# Designing a nanobody against a bacterial thioredoxin family protein

The nanobody in this study covers a largely acidic surface of a bacterial thioredoxin family protein, where a carboxylate-rich loop lies beside a helix with exposed leucines.

Target sequence: MKFVELKSQEMLEELKKEGKYLLYFKTSTCNVCDVMQEKIKEKFEDIDLSMGLVQIETMPALRGQYLVFSGPTLLVFDGEKEIHRESRFIELDRLERVLDLWLS

Starting nanobody: QVQLVESGGGLVQAGGSLRLSCAASGSPISMAVNGWYRQAPGKQRELVATIRNADDIEYADSVKGRFTISRDNAKNTVYLQMNSLKPEDTAVYYCRHSRKRFGERVDYWGQGTQVTVSS

In silico complex, binder last:
């Protein structure tokens, strides 16, 4: 899985052009977010998808735009449609099953 | 149950071309590293090409410039275009689908397709 740190709206628009992508919202003071990010990287290292990393302090308007209320929050997009969401206690085996069914 | 089915092998004259297909079911090719391997009689199975994504493709030196690996995620199919074929390319070609499941590397293999290049 390719990780893209989003520092601008332009970078988000480039990510959206991929059609299928993920977003991962975190804060700078969230150690659990960083540990979860590494677990995602290891578990899904072979997957051909991009994940946009959103540090909320850097892009605070996106919190309201995507209705993100806690960190970490992971979103899955098919075009403009949000097809899956997990927050706080992200369940990686569930995420794997979602991706398996969706990308089938 | 993951299945890989190779097709497109056959007999061809030296200098000819073949296109191999590997149709996968039970696992998305976009979740794995996919590749082609070959085994000639009495030899060890060797890497031919691998594809993780459009920017991460590897070739064996012996096939660079002649073979092209590609994929179609919508058809869940991996391809090997083989051009300028030589007698030494004669082998059984195997499709490999390699991914992690529950933290462990799992490899899936097809049954193979015969490629025979005559002089």
């Amino acid at each position: 899985m390719k990780f893209v740190e989003l520092k601008s709206q332009e970078m988000l628009e480039e990510l959206k052009k991929e059609g299928k992508y993920l977003l991962y919202f975190k804060t700078s003071t969230c150690n659990v977010c960083d540990v979860m990010q590494e677990k995602i990287k290891e578990k899904f290292e072979d997957i051909d998808l991009s994940m946009g990393l959103v540090q909320i302090e850097t892009m605070p308007a996106l919190r309201g735009q995507y209705l993100v209320f806690s960190g970490p929050t992971l979103l899955v997009f098919d075009g403009e449609k949000e097809i899956h969401r997990e927050s706080r206690f992200i369940e990686l085996d569930r995420l794997e099953r979602v991706l398996d069914l969706w990308l089938s | 149950q993951v299945q890989l089915v190779e097709s497109g092998g056959g007999l061809v004259q030296a200098g000819g071309s073949l296109r191999l297909s590997c149709a996968a079911s039970g696992s998305p090719i976009s979740m794995a590293v996919n590749g082609w391997y070959r085994q000639a009689p009495g030899k060890q199975r060797e890497l031919v090409a691998t594809i993780r994504n459009a920017d991460d493709i590897e070739y064996a030196d012996s096939v660079k410039g002649r073979f092209t690996i590609s994929r179609d995620n919508a058809k869940n199919t991996v391809y090997l275009q083989m051009n300028s074929l030589k007698p030494e390319d004669t082998a059984v070609y195997y499709c490999r689908h390699s991914r992690k499941r529950f933290g462990e590397r799992v490899d899936y293999w097809g049954q193979g397709t015969q490629v025979t290049v005559s002089s």

Numbering is sequential along each chain, not by an antibody scheme. The target loop runs from E45 to D48, and the helix presents E96, L99, D100 and L103. Nothing here is measured in a lab: all structures are predicted, and each effect is judged from the computed interface.

Each round mutates the template, the best design so far, and is compared with it.

## The target's loop and helix

Round 1. What follows from S to D at position 30 in CDR1, with N to T at position 53 in CDR2?

Result: The pair underperforms in silico and is dropped. Binder position 30 keeps its backbone hydrogen bond to target D48, and T53 rests against D48 as N53 does. Repulsion between the new aspartate and D48 is plausible, but neither mutation is tested alone.

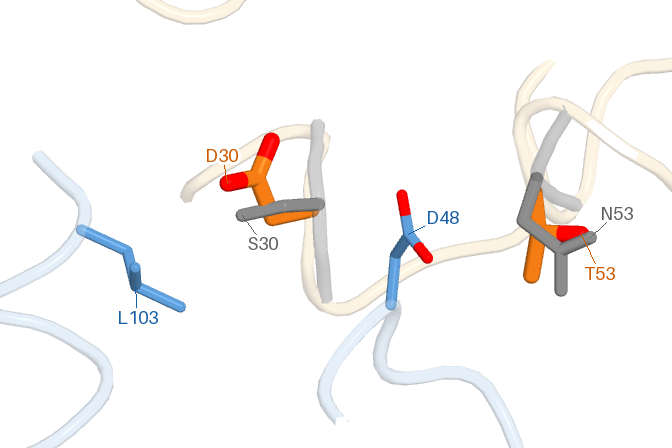
S to D at position 30 and N to T at position 53 near target D48 and L103, with old side chains gray, new ones orange and target residues blue. The close-ups each come from a single predicted structure, whose polar contacts are dashed; the text counts only contacts that most of the models share.

Round 2. How does A to G at position 32 in CDR1 fare alongside F to H at position 102 in CDR3?

Result: Predicted binding is improved, and this design becomes the template. Binder F102 only grazes target K43, D93 and E96, whereas H102 makes a backbone hydrogen bond to E96. Position 32 stays marginal to target D46, while binder M31 loses its packing on target D100, and binder N53 on target D48. Polar histidine may suit this charged patch, though the glycine could also contribute.

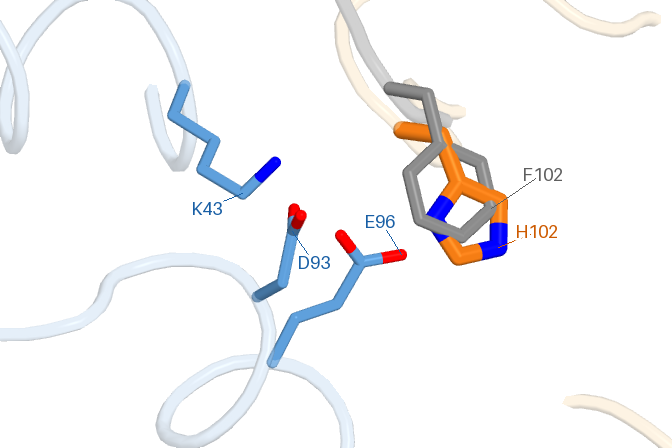
F to H at position 102, with target K43, D93 and E96.

Round 3. What about P to L at position 28 in CDR1, with N to D at position 53?

Result: The design ranks far lower and is discarded, since the model finds no reliable binding arrangement. In the template, binder P28 lies against target L103, and N53 is at the edge of target D48. Losing proline's rigidity or adding an acid near D48 could each be responsible.

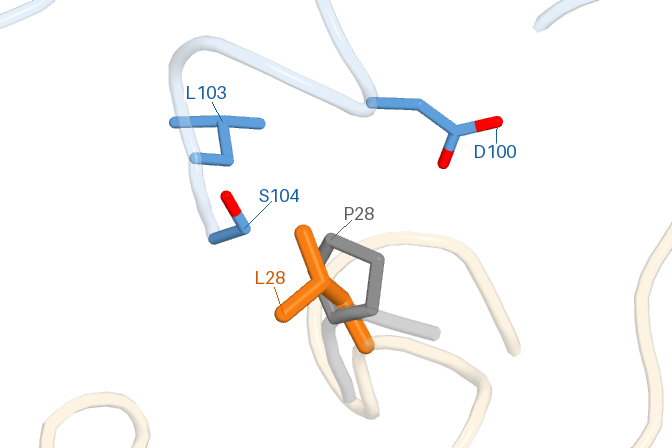
P to L at position 28, with target D100, L103 and S104.

## CDR3 and the edge of CDR1

Round 4. What is the effect of R to K at position 105 in CDR3?

Result: Predicted binding is essentially unchanged, so the template stays. Binder R105 forms salt bridges with target E45 and D46, while the shorter lysine only brushes D46. Those bridges appear dispensable, perhaps because a positive charge remains near the acidic loop.

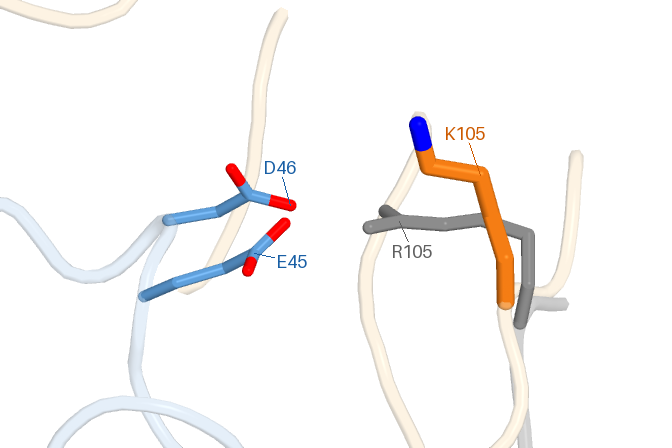
R to K at position 105, with target E45 and D46.

Round 5. How do P to Q at position 28 and R to P at position 99 in CDR3 perform together?

Result: They are computed to be strongly unfavorable and are not kept. The template has binder P28 on target L103 and R99 salt-bridged to target E96 and D100; the variant cannot be placed with confidence. Proline at 99 removes a charge and constrains the backbone, but its share of the damage is unknown.

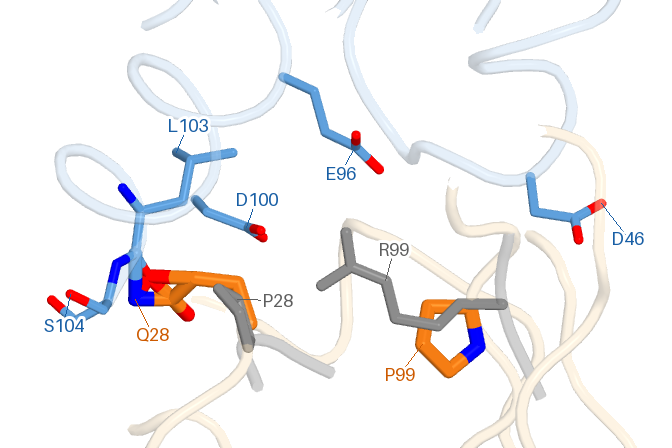
P to Q at position 28 and R to P at position 99, with target D46, E96, D100, L103 and S104.

Round 6. What does S to Y at position 30 do?

Result: Predicted binding is reduced, and serine stays. Binder Y30 keeps the backbone bond to target D48 and adds packing on target L103, but the template's hydrogen bond from framework N73 to D48 disappears. The bulky ring may disturb the fit around D48 more than its new contact repays.

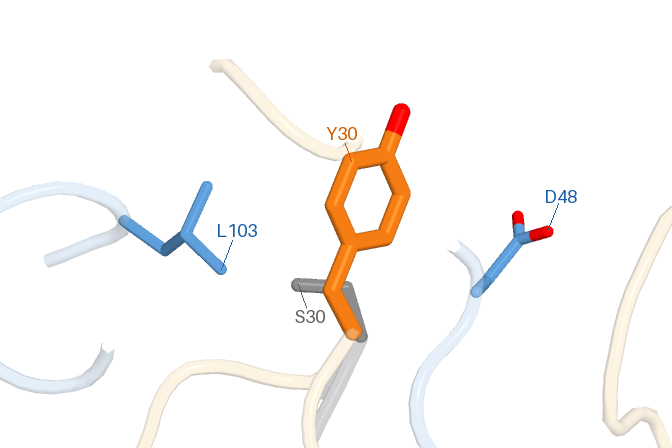
S to Y at position 30, with target D48 and L103.

Round 7. What happens when S to D at position 30 is paired with R to F at position 101 in CDR3?

Result: This pair ranks lower and is set aside. Binder D30 retains the backbone bond to target D48 and reaches target L103, while binder N73 loses its bond to D48. F101, like the arginine, hardly meets target E96 and D100, and binder H102 gains a hydrogen bond to E96. Aspartate is the common factor with round 1, though the lost positive charge may also matter.

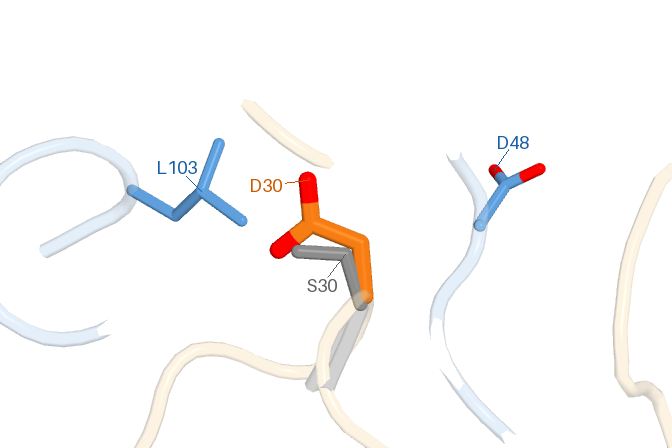
S to D at position 30, with target D48 and L103.

Round 8. How does the design respond to R to G at position 99?

Result: It underperforms severely in silico, and arginine is retained. Glycine cannot replace the salt bridges from binder R99 to target E96 and D100, and no dependable complex is predicted. Because this mutation stands alone, it marks R99 as a likely anchor on the helix, although added loop flexibility may contribute.

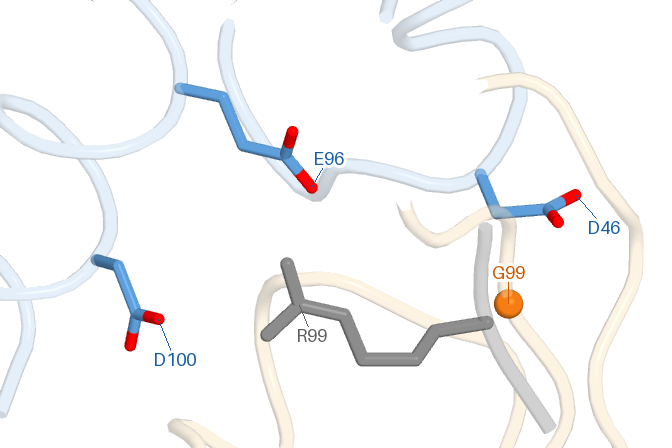
R to G at position 99, with target D46, E96 and D100.

Round 9. What comes of P to I at position 28 with G to E at position 103 in CDR3?

Result: Predicted binding is sharply reduced, and the template holds. Before the change, binder P28 contacts target L103 and binder G103 skims target K43; afterward, the nanobody's placement is uncertain. Glutamate might seem a partner for K43, but the wider surface is acidic, and replacing proline or glycine can reshape a loop.

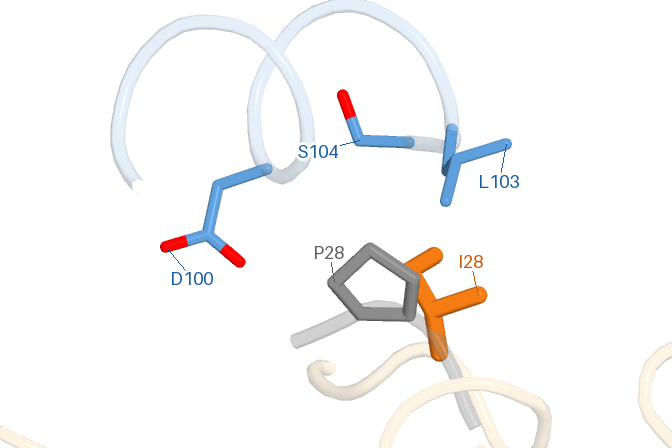
P to I at position 28, with target D100, L103 and S104.

## CDR1 and the residues around it

Round 10. How do V to M at position 33 in CDR1 and S to E at position 98 in CDR3 compare with the template?

Result: They rank about level with it and are not adopted. Binder M33 gives up valine's packing on target D46, while binder R52 gains packing there. E98, like serine, remains peripheral to D46, which may explain why an acid is tolerated.

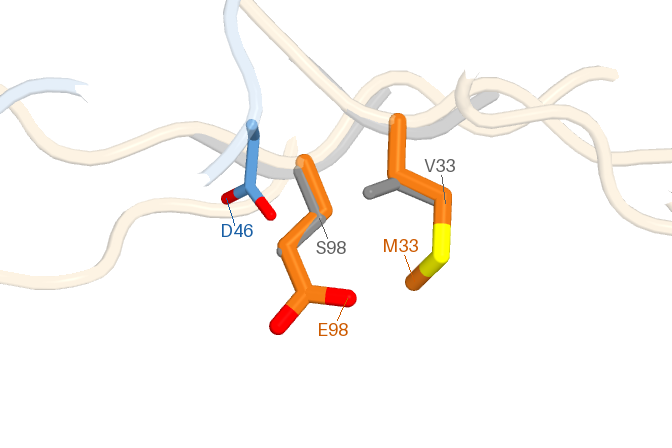
V to M at position 33 and S to E at position 98, with target D46.

Round 11. What is the outcome of M to I at position 31 in CDR1?

Result: The mutation is computed to be unfavorable, so methionine stays. Binder M31 nestles against target I47, L99 and L103. Isoleucine keeps I47 but trades the leucines for target D100. A long, flexible side chain apparently fills this hydrophobic patch better than a shorter, branched one.

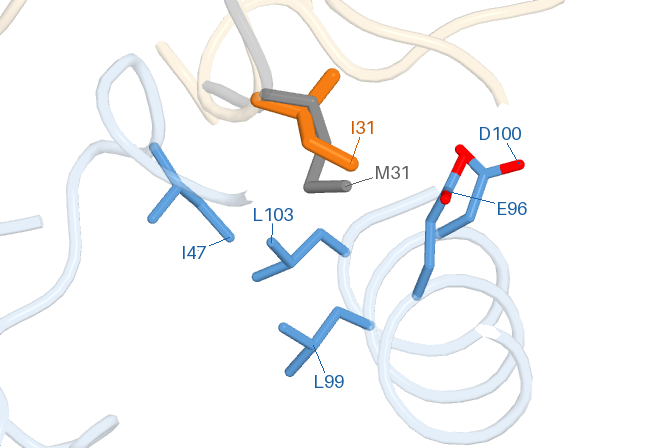
M to I at position 31, with target I47, E96, L99, D100 and L103.

Round 12. What does S to A at position 30 do?

Result: Alanine outperforms serine in silico and joins the template. The backbone hydrogen bond to target D48 persists, so the contacts do not explain the gain. A small nonpolar group may simply sit more comfortably than a hydroxyl between target D48 and L103.

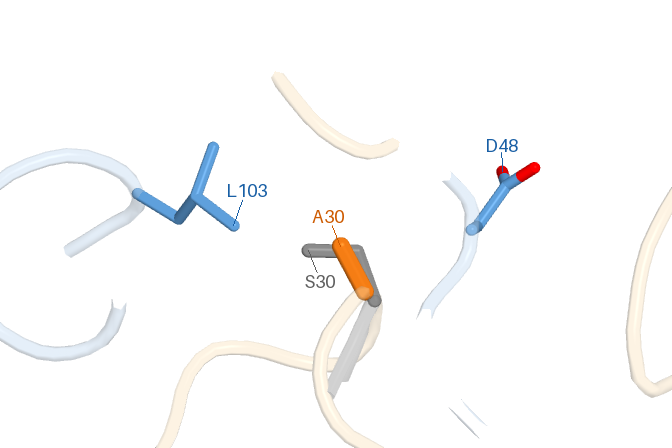
S to A at position 30, with target D48 and L103.

Round 13. What follows from A to I at position 30, with K to L at position 100 in CDR3?

Result: The design ranks far lower and is dropped. Binder I30 keeps the backbone bond to target D48 and packs against target L103, but leucine at 100 forfeits lysine's salt bridge to target E45 and hydrogen bond to the E42 backbone. Binder M31, N73 and H102 also lose their links to target L103, D48 and E96, respectively. Crowding and lost charge are both plausible causes.

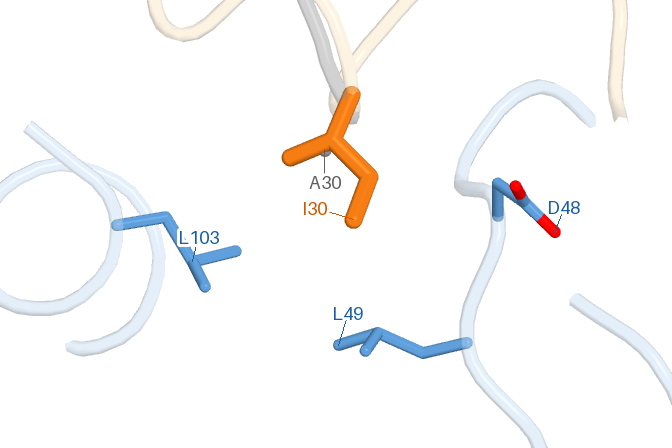
A to I at position 30, with target D48, L49 and L103.

## The acidic surface facing CDR2 and CDR3

Round 14. How does R to K at position 101 fare?

Result: It is computed to be roughly neutral, and arginine remains. Either side chain makes only glancing contact with target E96, while neighboring binder K100 gains packing on target E45. A swap that preserves charge at the fringe seems to matter little.

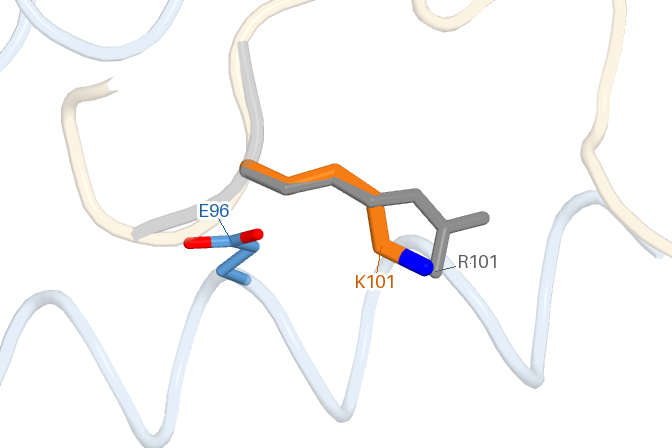
R to K at position 101, with target E96.

Round 15. What about P to I at position 28 with R to S at position 99?

Result: The pair underperforms heavily in silico and is discarded. In the template, binder P28 rests on target D100 and L103, and R99 bridges to target E96 and D100. The variant has no trustworthy predicted arrangement. Given round 8, losing the arginine could be enough to account for this.

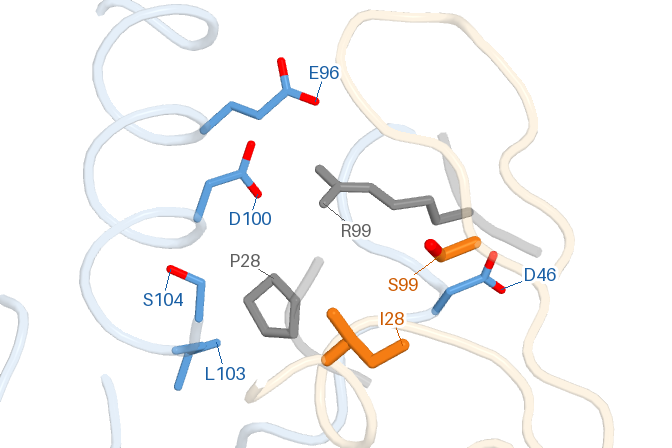
R to S at position 99 and P to I at position 28, with target D46, E96, D100, L103 and S104.

Round 16. What is the effect of P to V at position 28 with K to N at position 100?

Result: Predicted binding is reduced, and neither is kept. Binder V28 contacts target L103 and S104 instead of D100 and L103, and N100 lacks lysine's bonds to target E42 and E45. Binder R52 gains packing on target D46, but binder M31 leaves target L103 and binder R105 loses its bridge to E45. Weaker charge pairing around E45 may explain part of the decline.

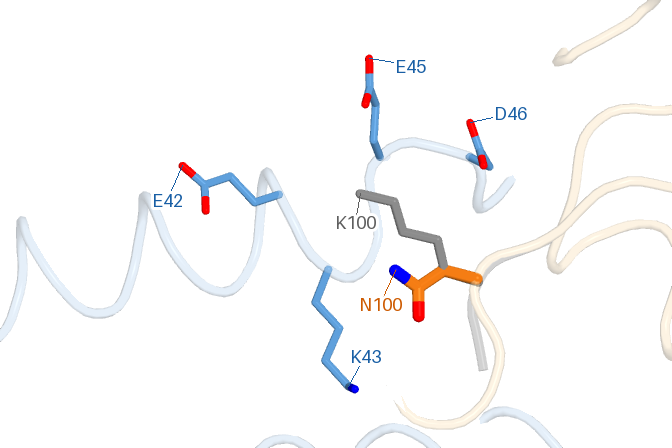
K to N at position 100, with target E42, K43, E45 and D46.

Round 17. How does G to M at position 32 perform with R to Y at position 52 in CDR2?

Result: The combination is computed to be strongly unfavorable, and the template stands. Tyrosine loses the salt bridge from binder R52 to target D46, and position 32 still scarcely reaches D46. Binder H102 loses its backbone bond to target E96, although binder K100 gains packing on target E45 and a backbone bond to D46. Lost charge or added bulk could be the cause.

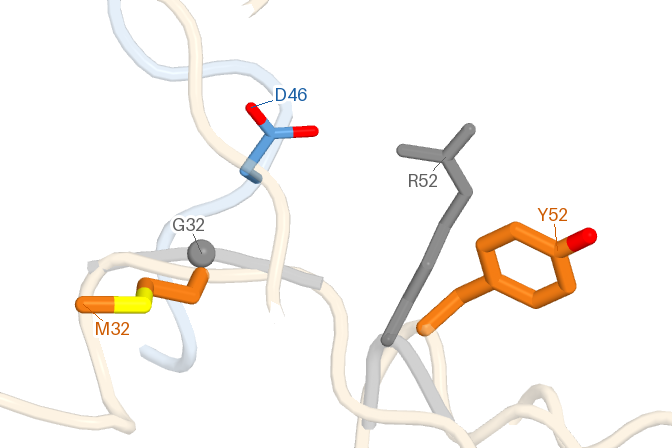
R to Y at position 52 and G to M at position 32, with target D46.

Round 18. What comes of V to R at position 33 with N to S at position 53?

Result: The design ranks higher and becomes the template. Binder R33 has less contact with target D46 than valine does, and S53 stays marginal to target D48. Binder R52, however, gains packing on D46 and a hydrogen bond to the backbone of target I47. Extra positive charge or more room for R52 may help, but the mutations are not separated.

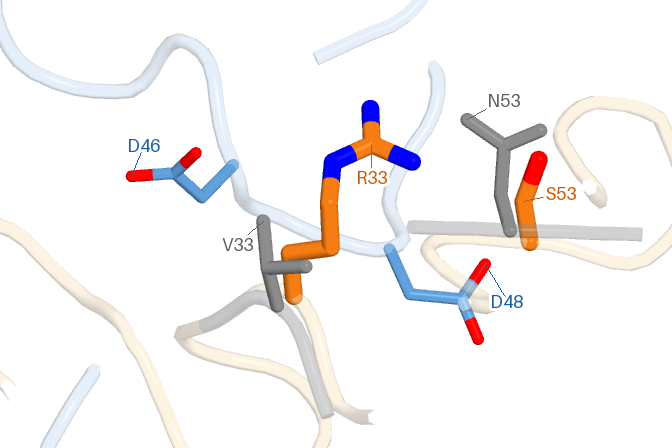
N to S at position 53 and V to R at position 33, with target D46 and D48.

## The whole interface

The best design comes from round 18 and far outperforms the start in silico, with a confidently predicted interface. It carries S to A at position 30, A to G at position 32, V to R at position 33, N to S at position 53 and F to H at position 102.

Final nanobody: QVQLVESGGGLVQAGGSLRLSCAASGSPIAMGRNGWYRQAPGKQRELVATIRSADDIEYADSVKGRFTISRDNAKNTVYLQMNSLKPEDTAVYYCRHSRKRHGERVDYWGQGTQVTVSS

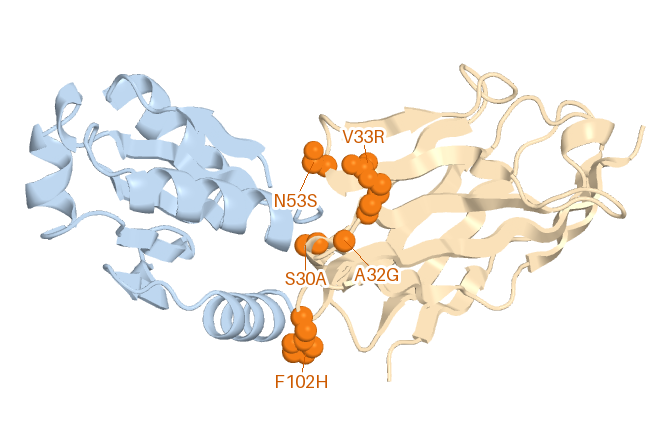
The final complex, with the target pale blue, the binder pale orange and side chains that differ from the start as orange spheres.

## What this target wants from a binder

The predictions favor positive charges facing the acidic surface. Binder R99, bridging target E96 and D100, has the clearest support. K100 at target E42 and E45 and R52 at target D46 and I47 also look valuable, though each is replaced only in a pair. Binder positions 101 and 105 accept lysine as well as arginine. In the final model, binder R71 and N73 hold target D48, and binder D55 pairs with target K2.

On the hydrophobic patch of target I47, L99 and L103, the predictions favor flexible methionine at binder position 31 and small alanine at 30, whose backbone bonds to target D48. Proline at 28 appears worth keeping, and G32 with H102 and R33 with S53 are supported as pairs.

The computed outcomes argue against bulky or acidic side chains at binder position 30, isoleucine at 31, and removing the positive charge at 52, 99 or 100.